Q: The target is an archaeal class II aldolase/adducin N-terminal domain-containing protein.

Target sequence: MQRYYDEILRYADLDNKRAVVMILRNLYNKGLITPRSGNVSFVSNNVDVMKKYGKVIWITPKGKPKILVTEQDLVPVTIDGIPLSDLVPSTELPMHLLCYQRTNAKALVHAHSPYTLLAAELEVLTDDNLKEYYETKYLIGSSVTIIERYEPGSEELAVRVSEALSKSNIAVLLGHGVVAKGENPWVALDRVEVLEMLSKILILKELFKSLSSTYMGPSHSSL

Starting binder: SFPKELLEALINRADASLEEIKKLPGKKVPLKKVLKPFFLAAVMFVIFLFDNLTSDNAEEIADVIKRLIEADRKFREKIKEIIEEEEKEER

Folding the sequences together gives this model.
Amino acid sequence: MQRYYDEILRYADLDNKRAVVMILRNLYNKGLITPRSGNVSFVSNNVDVMKKYGKVIWITPKGKPKILVTEQDLVPVTIDGIPLSDLVPSTELPMHLLCYQRTNAKALVHAHSPYTLLAAELEVLTDDNLKEYYETKYLIGSSVTIIERYEPGSEELAVRVSEALSKSNIAVLLGHGVVAKGENPWVALDRVEVLEMLSKILILKELFKSLSSTYMGPSHSSL
Amino acid sequence: SFPKELLEALINRADASLEEIKKLPGKKVPLKKVLKPFFLAAVMFVIFLFDNLTSDNAEEIADVIKRLIEADRKFREKIKEIIEEEEKEER
């Protein structure tokens, strides 16, 4: 489908386009998305793209199974939402655009992170719990912001995620998933994966604390 | 749902085991014989919950986990009451 792009767009940003394809397959293989869920985007850093179109983002397409997405399926859209191809972008485009307009994000990864959602529902995904781990400081690089349920693709969701990503590098969308920002797609992906790992640890830690007295012997009054 | 049904079966089995132990004549209840089977069942149940966890059911799984924690607390209260009654009867 190379006829969907002009020549400048076709040859721009090849490293990040390939990164998005690899990230989608990694997310699927790790159970962080299903074939029809998740979306990834990044801001073009190509000088000729900027000169001709201004600030452009590349985003995953609507509907195509994510493990079948190729570099040629990625959808270029200006920061103002003007399409630069005939390809149909993810239904979550409004969220991505608003985040790029209102935060320092250069890439965004949205996944459905089941352990992160469970940790949030169990109320163990807190700043106090997370700050005990060096990964929070050195890999995630911020606290985590949890937001309430909003309709996917809605303007309300886009506003709330952009507000969360002004304060944090990751937003947790209750009942939905997570969105992480980064300076490139790999950093955003790493933040999603690190939070999922930490969330599993926090859940297990909570279960151990709550159930540990069951296997301890009754040797004093605390039983 | 099946997770909630399995939790109820776990609770019912724990309660039944405790009732059998209450029938033992003149003997102090050994806590390891009561607490270890419940703990093992709770661990196996958590493994089952994680194996079935998705982004779509995280709220339901959280509710079931909260119920498991409360059931554990209640089970420990029942054991404490039995120990206190045994101490009174030994006087």

All structures and binding outcomes here are computational predictions, not measurements.

How does the first round fare, with binder edits Ser55→Ala, Asp72→His and Arg76→Lys?

A: It ranks about the same. Ala55 still rests against target His112. His72 keeps target Leu211 but loses the aspartate's hydrogen bond to target Thr214, and Lys76 finds no steady partner. The starting binder remains the parent sequence, which changes only when a round ranks better.

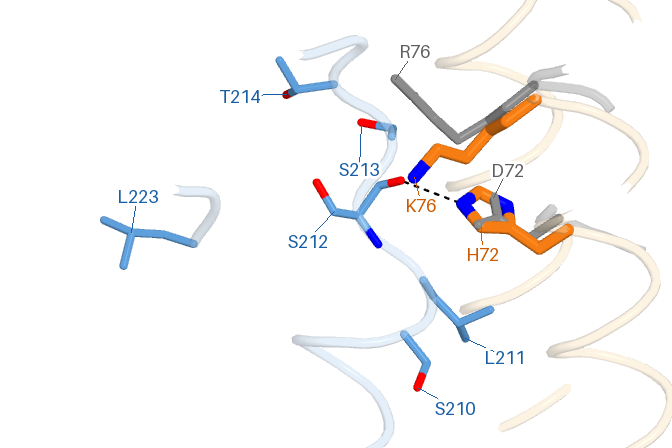
Binder edits Asp72→His and Arg76→Lys near target Leu211 and Thr214, with old side chains gray, new ones orange and target residues blue. Only one of the repeated predictions is pictured each time, with dashes for its possible hydrogen bonds; the text goes by what most predictions agree on, which may be fewer bonds.

Q: What about Ala42→Met, Phe50→Arg and Lys66→Ile?

A: They rank far worse, with no reliable pose. Binder Phe50 normally lies against target Tyr115, Ile203, Leu204 and Leu207. A charge probably suits that hydrophobic patch poorly, though the other edits may contribute.

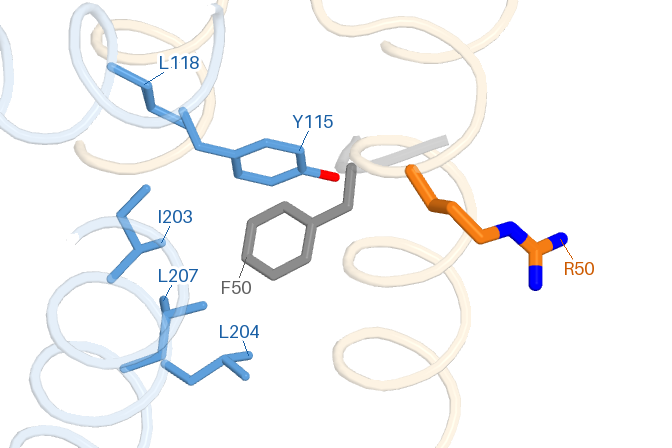
Phe50→Arg beside target Tyr115, Ile203, Leu204 and Leu207.

Q: And Glu59→Lys, Ala62→Glu, Arg76→Val and Lys80→Gln?

A: The calculation strongly disfavors them and cannot place the binder confidently. Repulsion is plausible: lysine replaces the salt-bridge partner of target Arg149, while glutamate replaces an alanine touching target Glu121.

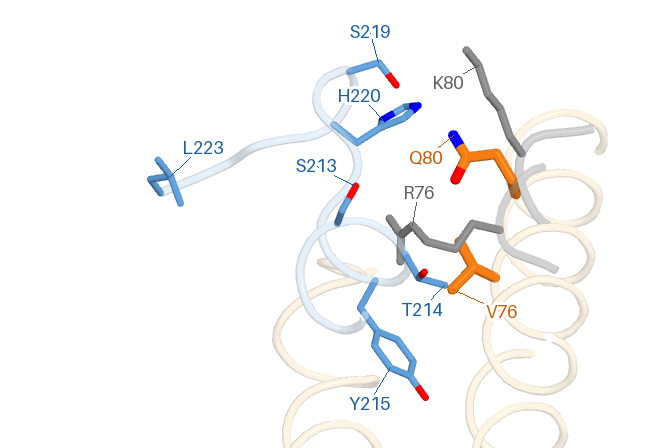
Arg76→Val and Lys80→Gln near target Ser213, Thr214 and Tyr215.

Q: How do Leu31→Trp, Ile61→Met and Arg76→Thr fare?

A: The modelled interaction gets weaker. Trp31 reaches target His220 and Thr76 meets target Thr214, but Met61 only grazes target Leu118, and binder Phe50 loses target Leu207. The new contacts apparently cannot replace that hydrophobic packing.

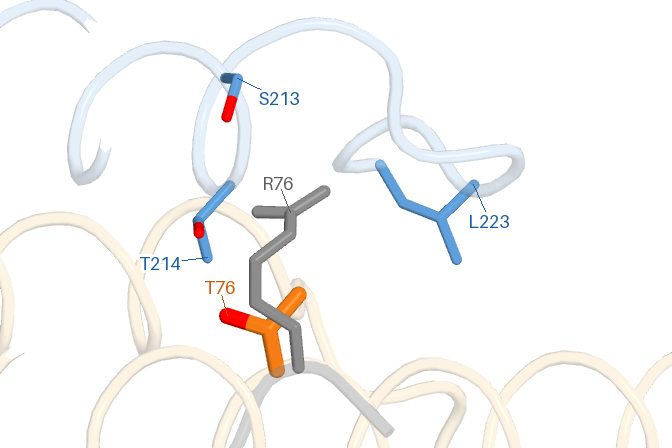
Arg76→Thr beside target Ser213 and Thr214.

Q: What comes of Phe38→Ala, Phe39→Tyr, Ala42→Gly and Ile65→Leu?

A: This is a far poorer predicted binder. Leu65 adds target Leu207, but position 39 lets go of target Leu211 and Tyr215, and binder Val46, Ile69 and Asp72 also lose packing. Glycine may additionally destabilize the binder's second helix.

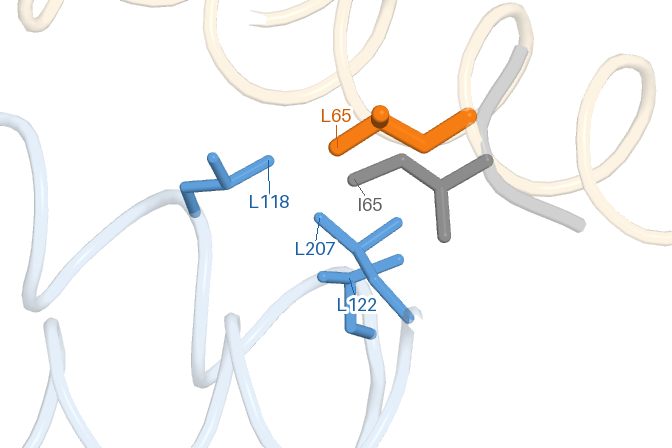
Ile65→Leu among target Leu118, Leu122 and Leu207.

Q: And Leu31→Val, Phe50→Leu and Glu59→Asp?

A: The ranking is essentially unchanged. Val31 stays off the interface, Asp59 preserves the salt bridge to target Arg149, and Leu50 only brushes the hydrophobic patch. An aromatic ring there seems dispensable.

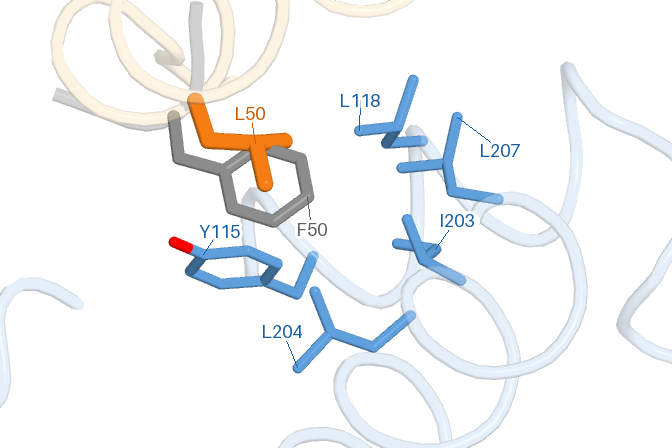
Phe50→Leu near target Tyr115, Leu118 and Leu204.

Q: What about Phe39→Leu, Leu53→Phe, Ala58→Ser and Arg76→Lys?

A: The set is computed to be highly unfavorable, leaving the pose uncertain. In the parent sequence, Leu53 and Ala58 both sit against target Leu118, so added bulk or polarity might disturb a close fit.

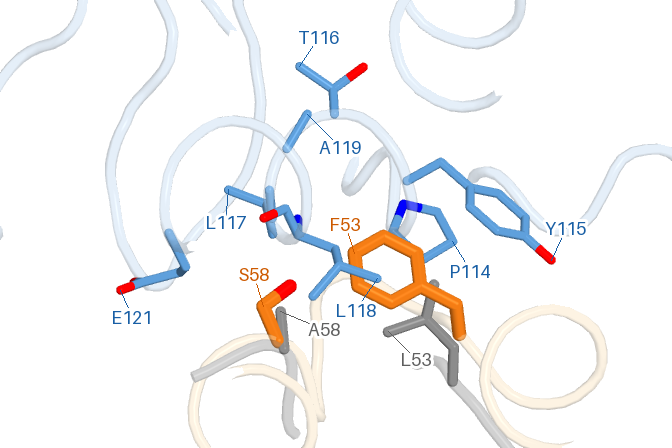
Leu53→Phe and Ala58→Ser, overlaid on the earlier pose, near target Pro114, Tyr115, Leu117 and Leu118.

Q: And Phe39→His, Phe50→Ser and Ala58→Asn?

A: These also rank far worse, without a dependable pose. All three put polar groups where nonpolar side chains met target leucines, which probably costs hydrophobic packing.

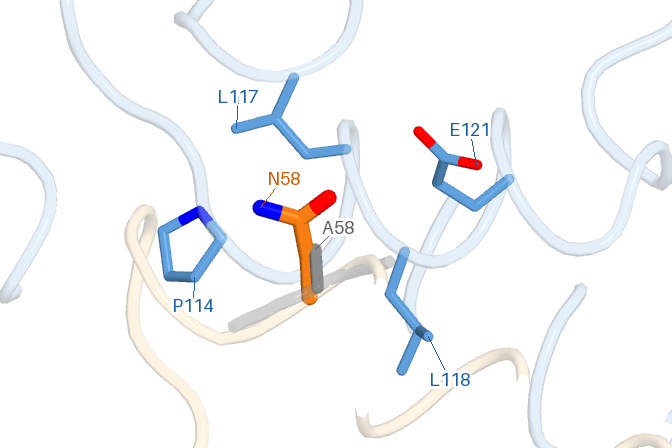
Ala58→Asn near target Leu117 and Leu118.

Q: What do Phe50→Met, Glu59→Asn, Lys66→Gln and Arg76→Tyr do?

A: They make a poorer predicted binder. Met50 trades target Leu207 for Lys200, Asn59 loses the salt bridge to target Arg149, and Gln66 loses the hydrogen bond to target Glu121's backbone. Tyr76 gains contact with target Thr214, apparently too little to compensate.

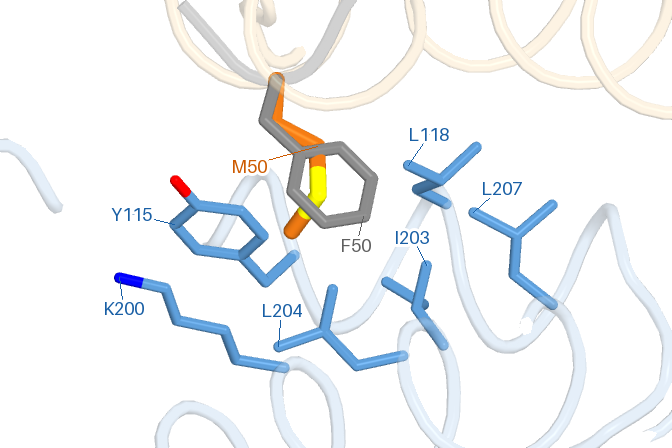
Phe50→Met among target Tyr115, Lys200, Ile203 and Leu204.

Q: How about Phe39→Ser, Phe50→Leu, Asp72→His and Arg76→Lys?

A: The calculation favors this set, which becomes the parent sequence. Position 39 shifts from target Leu211 and Tyr215 to Ser213, Leu50 leans on target Tyr115, and His72 hydrogen-bonds to target Leu211's backbone. Lys76 makes only light contact. Binder Leu35, Ala42 and Ile83 gain target Ser213, Leu211 and Tyr215, respectively. The small serine may let the target's loop settle differently, but no round isolates it.

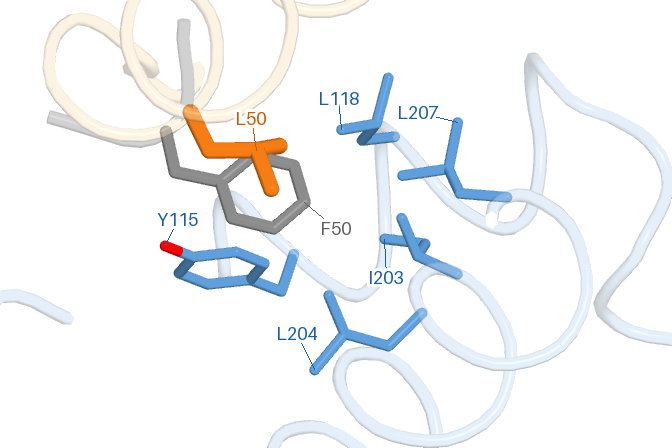
Phe50→Leu beside target Tyr115, Ile203 and Leu207.

Q: And Pro37→Ser, Val46→Ala and Glu59→Gln?

A: The modelled interaction gets stronger, and these edits join the parent sequence. Gln59 exchanges the salt bridge to target Arg149 for a hydrogen bond, plausibly relieving repulsion from target Glu121. Ala46 keeps target Leu207. Ser37 has no steady target contact, though removing proline may steady its helix. Binder Val43 also gains target Phe208, and binder Lys76 bonds to target Ser212's backbone.

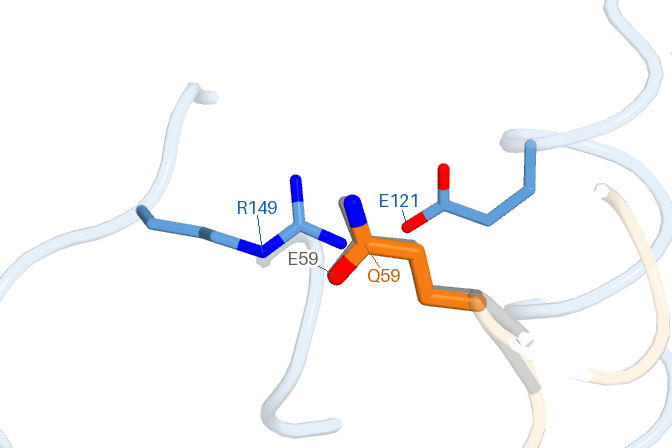
Glu59→Gln beside target Glu121 and Arg149.

Q: What about Ile47→Phe, Leu53→His and Glu84→Leu?

A: They rank worse. Phe47 gains target Leu204 and Phe208, and His53 adds a hydrogen bond to target Pro114's backbone, while binder Leu50 loses target Tyr115. Burying a polar histidine may be costly, but the contacts, mostly gains, give no clear explanation.

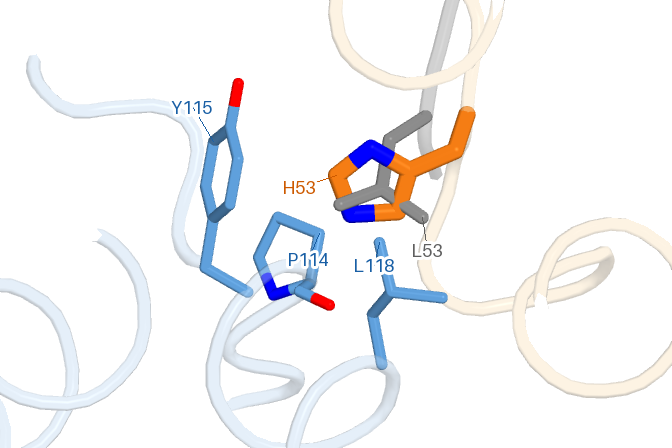
Leu53→His against target Pro114, Tyr115 and Leu118.

Q: How do Ala58→Val, Lys80→Gln and Glu84→Asp fare?

A: They are computed to be roughly neutral. Valine extends position 58's contacts from target Leu117 to Pro114 and Leu118. Perhaps offsetting this, Gln80 loosens from target Tyr215 and binder Ala62 loses target Leu122.

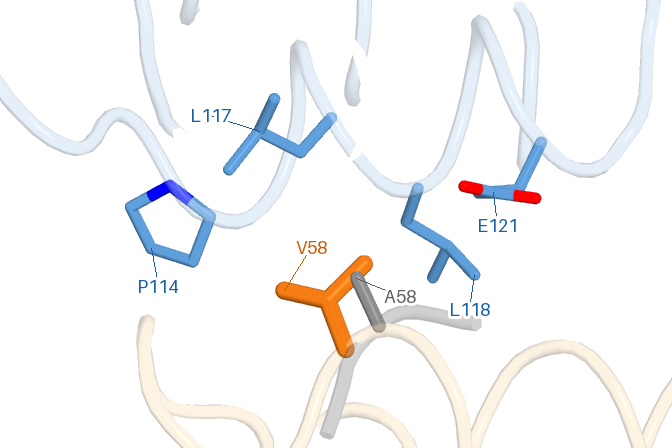
Ala58→Val among target Pro114, Leu117 and Leu118.

Q: And Lys36→Glu, Leu50→Phe, Leu53→Ile and Lys80→Arg?

A: The calculation disfavors them. Phe50 covers more of the target, including Lys200 and Leu204, and binder Ile53 and Arg80 keep their predecessors' partners. However, binder His72 loses its hydrogen bond to target Leu211, which may matter more.

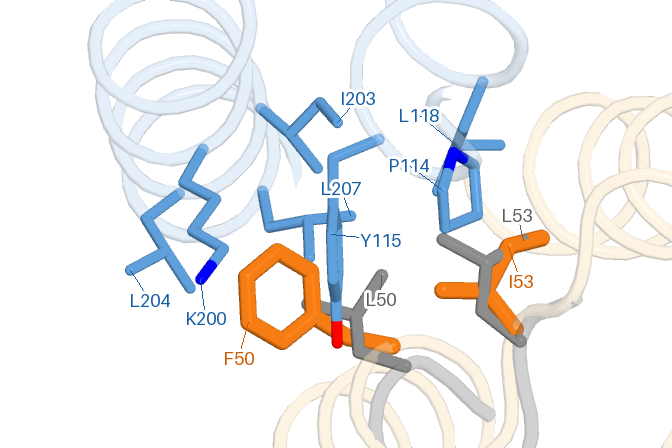
Leu50→Phe and Leu53→Ile near target Pro114, Tyr115, Ile203 and Leu204.

Q: What comes of Lys36→Pro, Ile47→Val, Thr54→Gln and Ile83→Val?

A: The modelled interaction weakens. Pro36 sits more firmly against target Ser213 but may strain the binder's second helix. The shorter Val83 no longer reaches target Tyr215, and binder Leu50 loses target Tyr115.

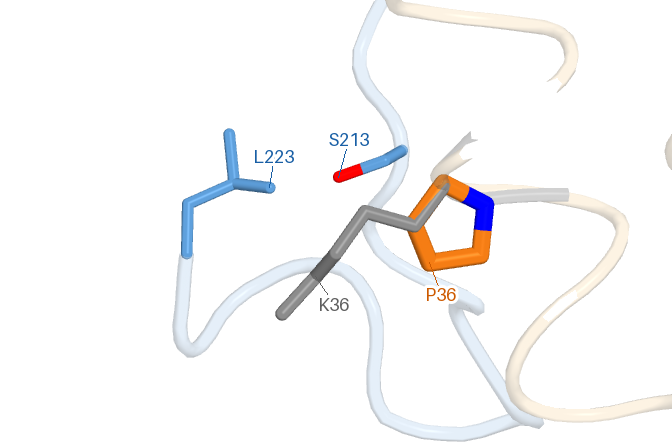
Lys36→Pro near target Ser213 and Leu223.

Q: And Val43→Ile, Ile47→Tyr, Ile83→Val and Glu84→Lys?

A: They rank about level with the parent sequence. Ile43 keeps target Phe208 and Leu211. Tyr47 gains target Leu204 and Phe208 while Val83 loses target Tyr215, so the effects may cancel.

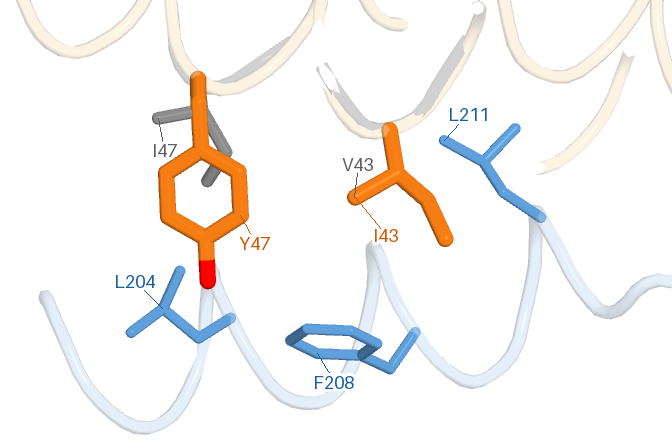
Val43→Ile and Ile47→Tyr beside target Leu204, Phe208 and Leu211.

Q: What do Ala58→Gly, Gln59→Met and Lys76→Glu do?

A: They give a much poorer predicted binder. Lys76 donates hydrogen bonds to the backbone of target Ser212 and Thr214, which glutamate's side chain cannot do. Met59 drops the hydrogen bond to target Arg149, and Gly58 loses target Leu117. Any of these losses could contribute.

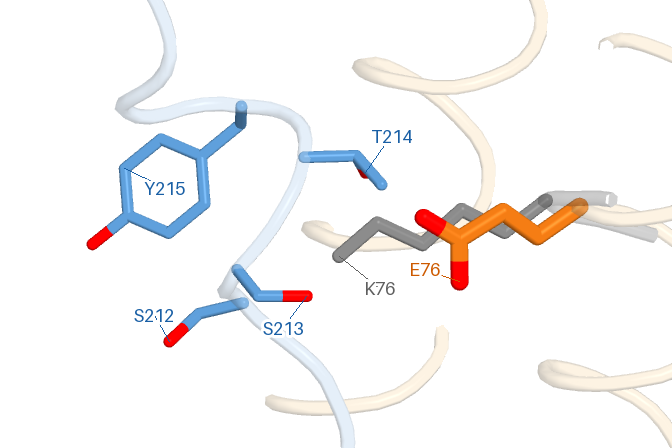
Lys76→Glu near target Ser212, Thr214 and Tyr215.

Q: How about Leu35→Ile, Leu50→Gln and Lys80→Phe?

A: The set is computed to be unfavorable. Ile35 keeps target Ser213, and Phe80 swaps target Tyr215 for Met216. Polar Gln50 loses target Ile203 and only skims Tyr115. Binder Ser39 gains hydrogen bonds, but binder Val43 and Ala46 lose hydrophobic contacts, seemingly a poor trade.

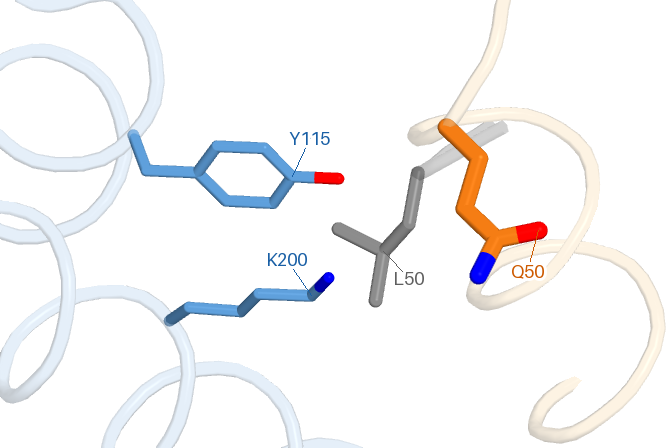
Leu50→Gln near target Tyr115 and Lys200, with the old binder overlaid on the new pose.

Q: Which design ranks best overall?

A: The parent sequence from round eleven, a better predicted binder than the start, with a confidently modelled interface. It carries Pro37→Ser, Phe39→Ser, Val46→Ala, Phe50→Leu, Glu59→Gln, Asp72→His and Arg76→Lys.

Final binder: SFPKELLEALINRADASLEEIKKLPGKKVPLKKVLKSFSLAAVMFAIFLLDNLTSDNAQEIADVIKRLIEAHRKFKEKIKEIIEEEEKEER

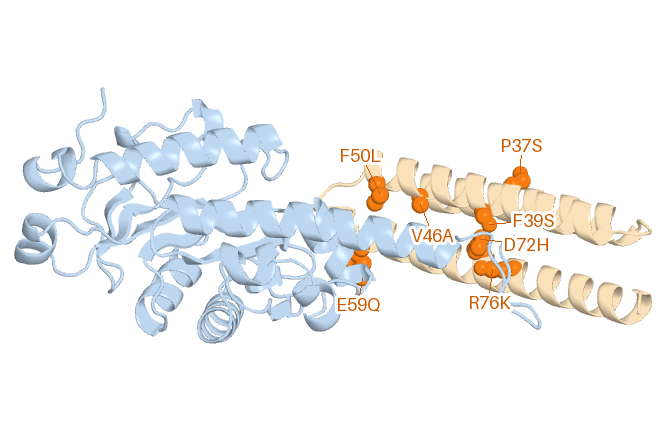
The final complex, with the target pale blue, the binder pale orange and side chains differing from the start as orange spheres.

Q: What does this target want from a binder?

A: The predictions favor a hydrophobic center with hydrogen bonds at its edges, though grouped edits make each position's preference an inference. Binder Leu50, Leu53, Ile61 and Ile65, with small nonpolar residues at 58 and 62, cover the target helix bearing Tyr115, Leu118 and Leu122. Compact nonpolar residues at binder positions 42, 43 and 46 meet target Leu207, Phe208 and Leu211.

At one edge, they favor neutral Gln59 beside target Glu121 and Arg149, with binder Lys66 bonding to the target backbone. At the other, they favor donors such as binder His72 and Lys76 for the backbone from target Ser210 to Thr214, a small Ser39 against target Ser213, and enough reach at 80 and 83 to meet target Tyr215.

They disfavor combinations that put polar or charged side chains at binder position 50, glutamate at 62 or 76, or new glycines or prolines in the helices, as well as those that replace Leu53. Extra contacts alone do not ensure a better predicted binder.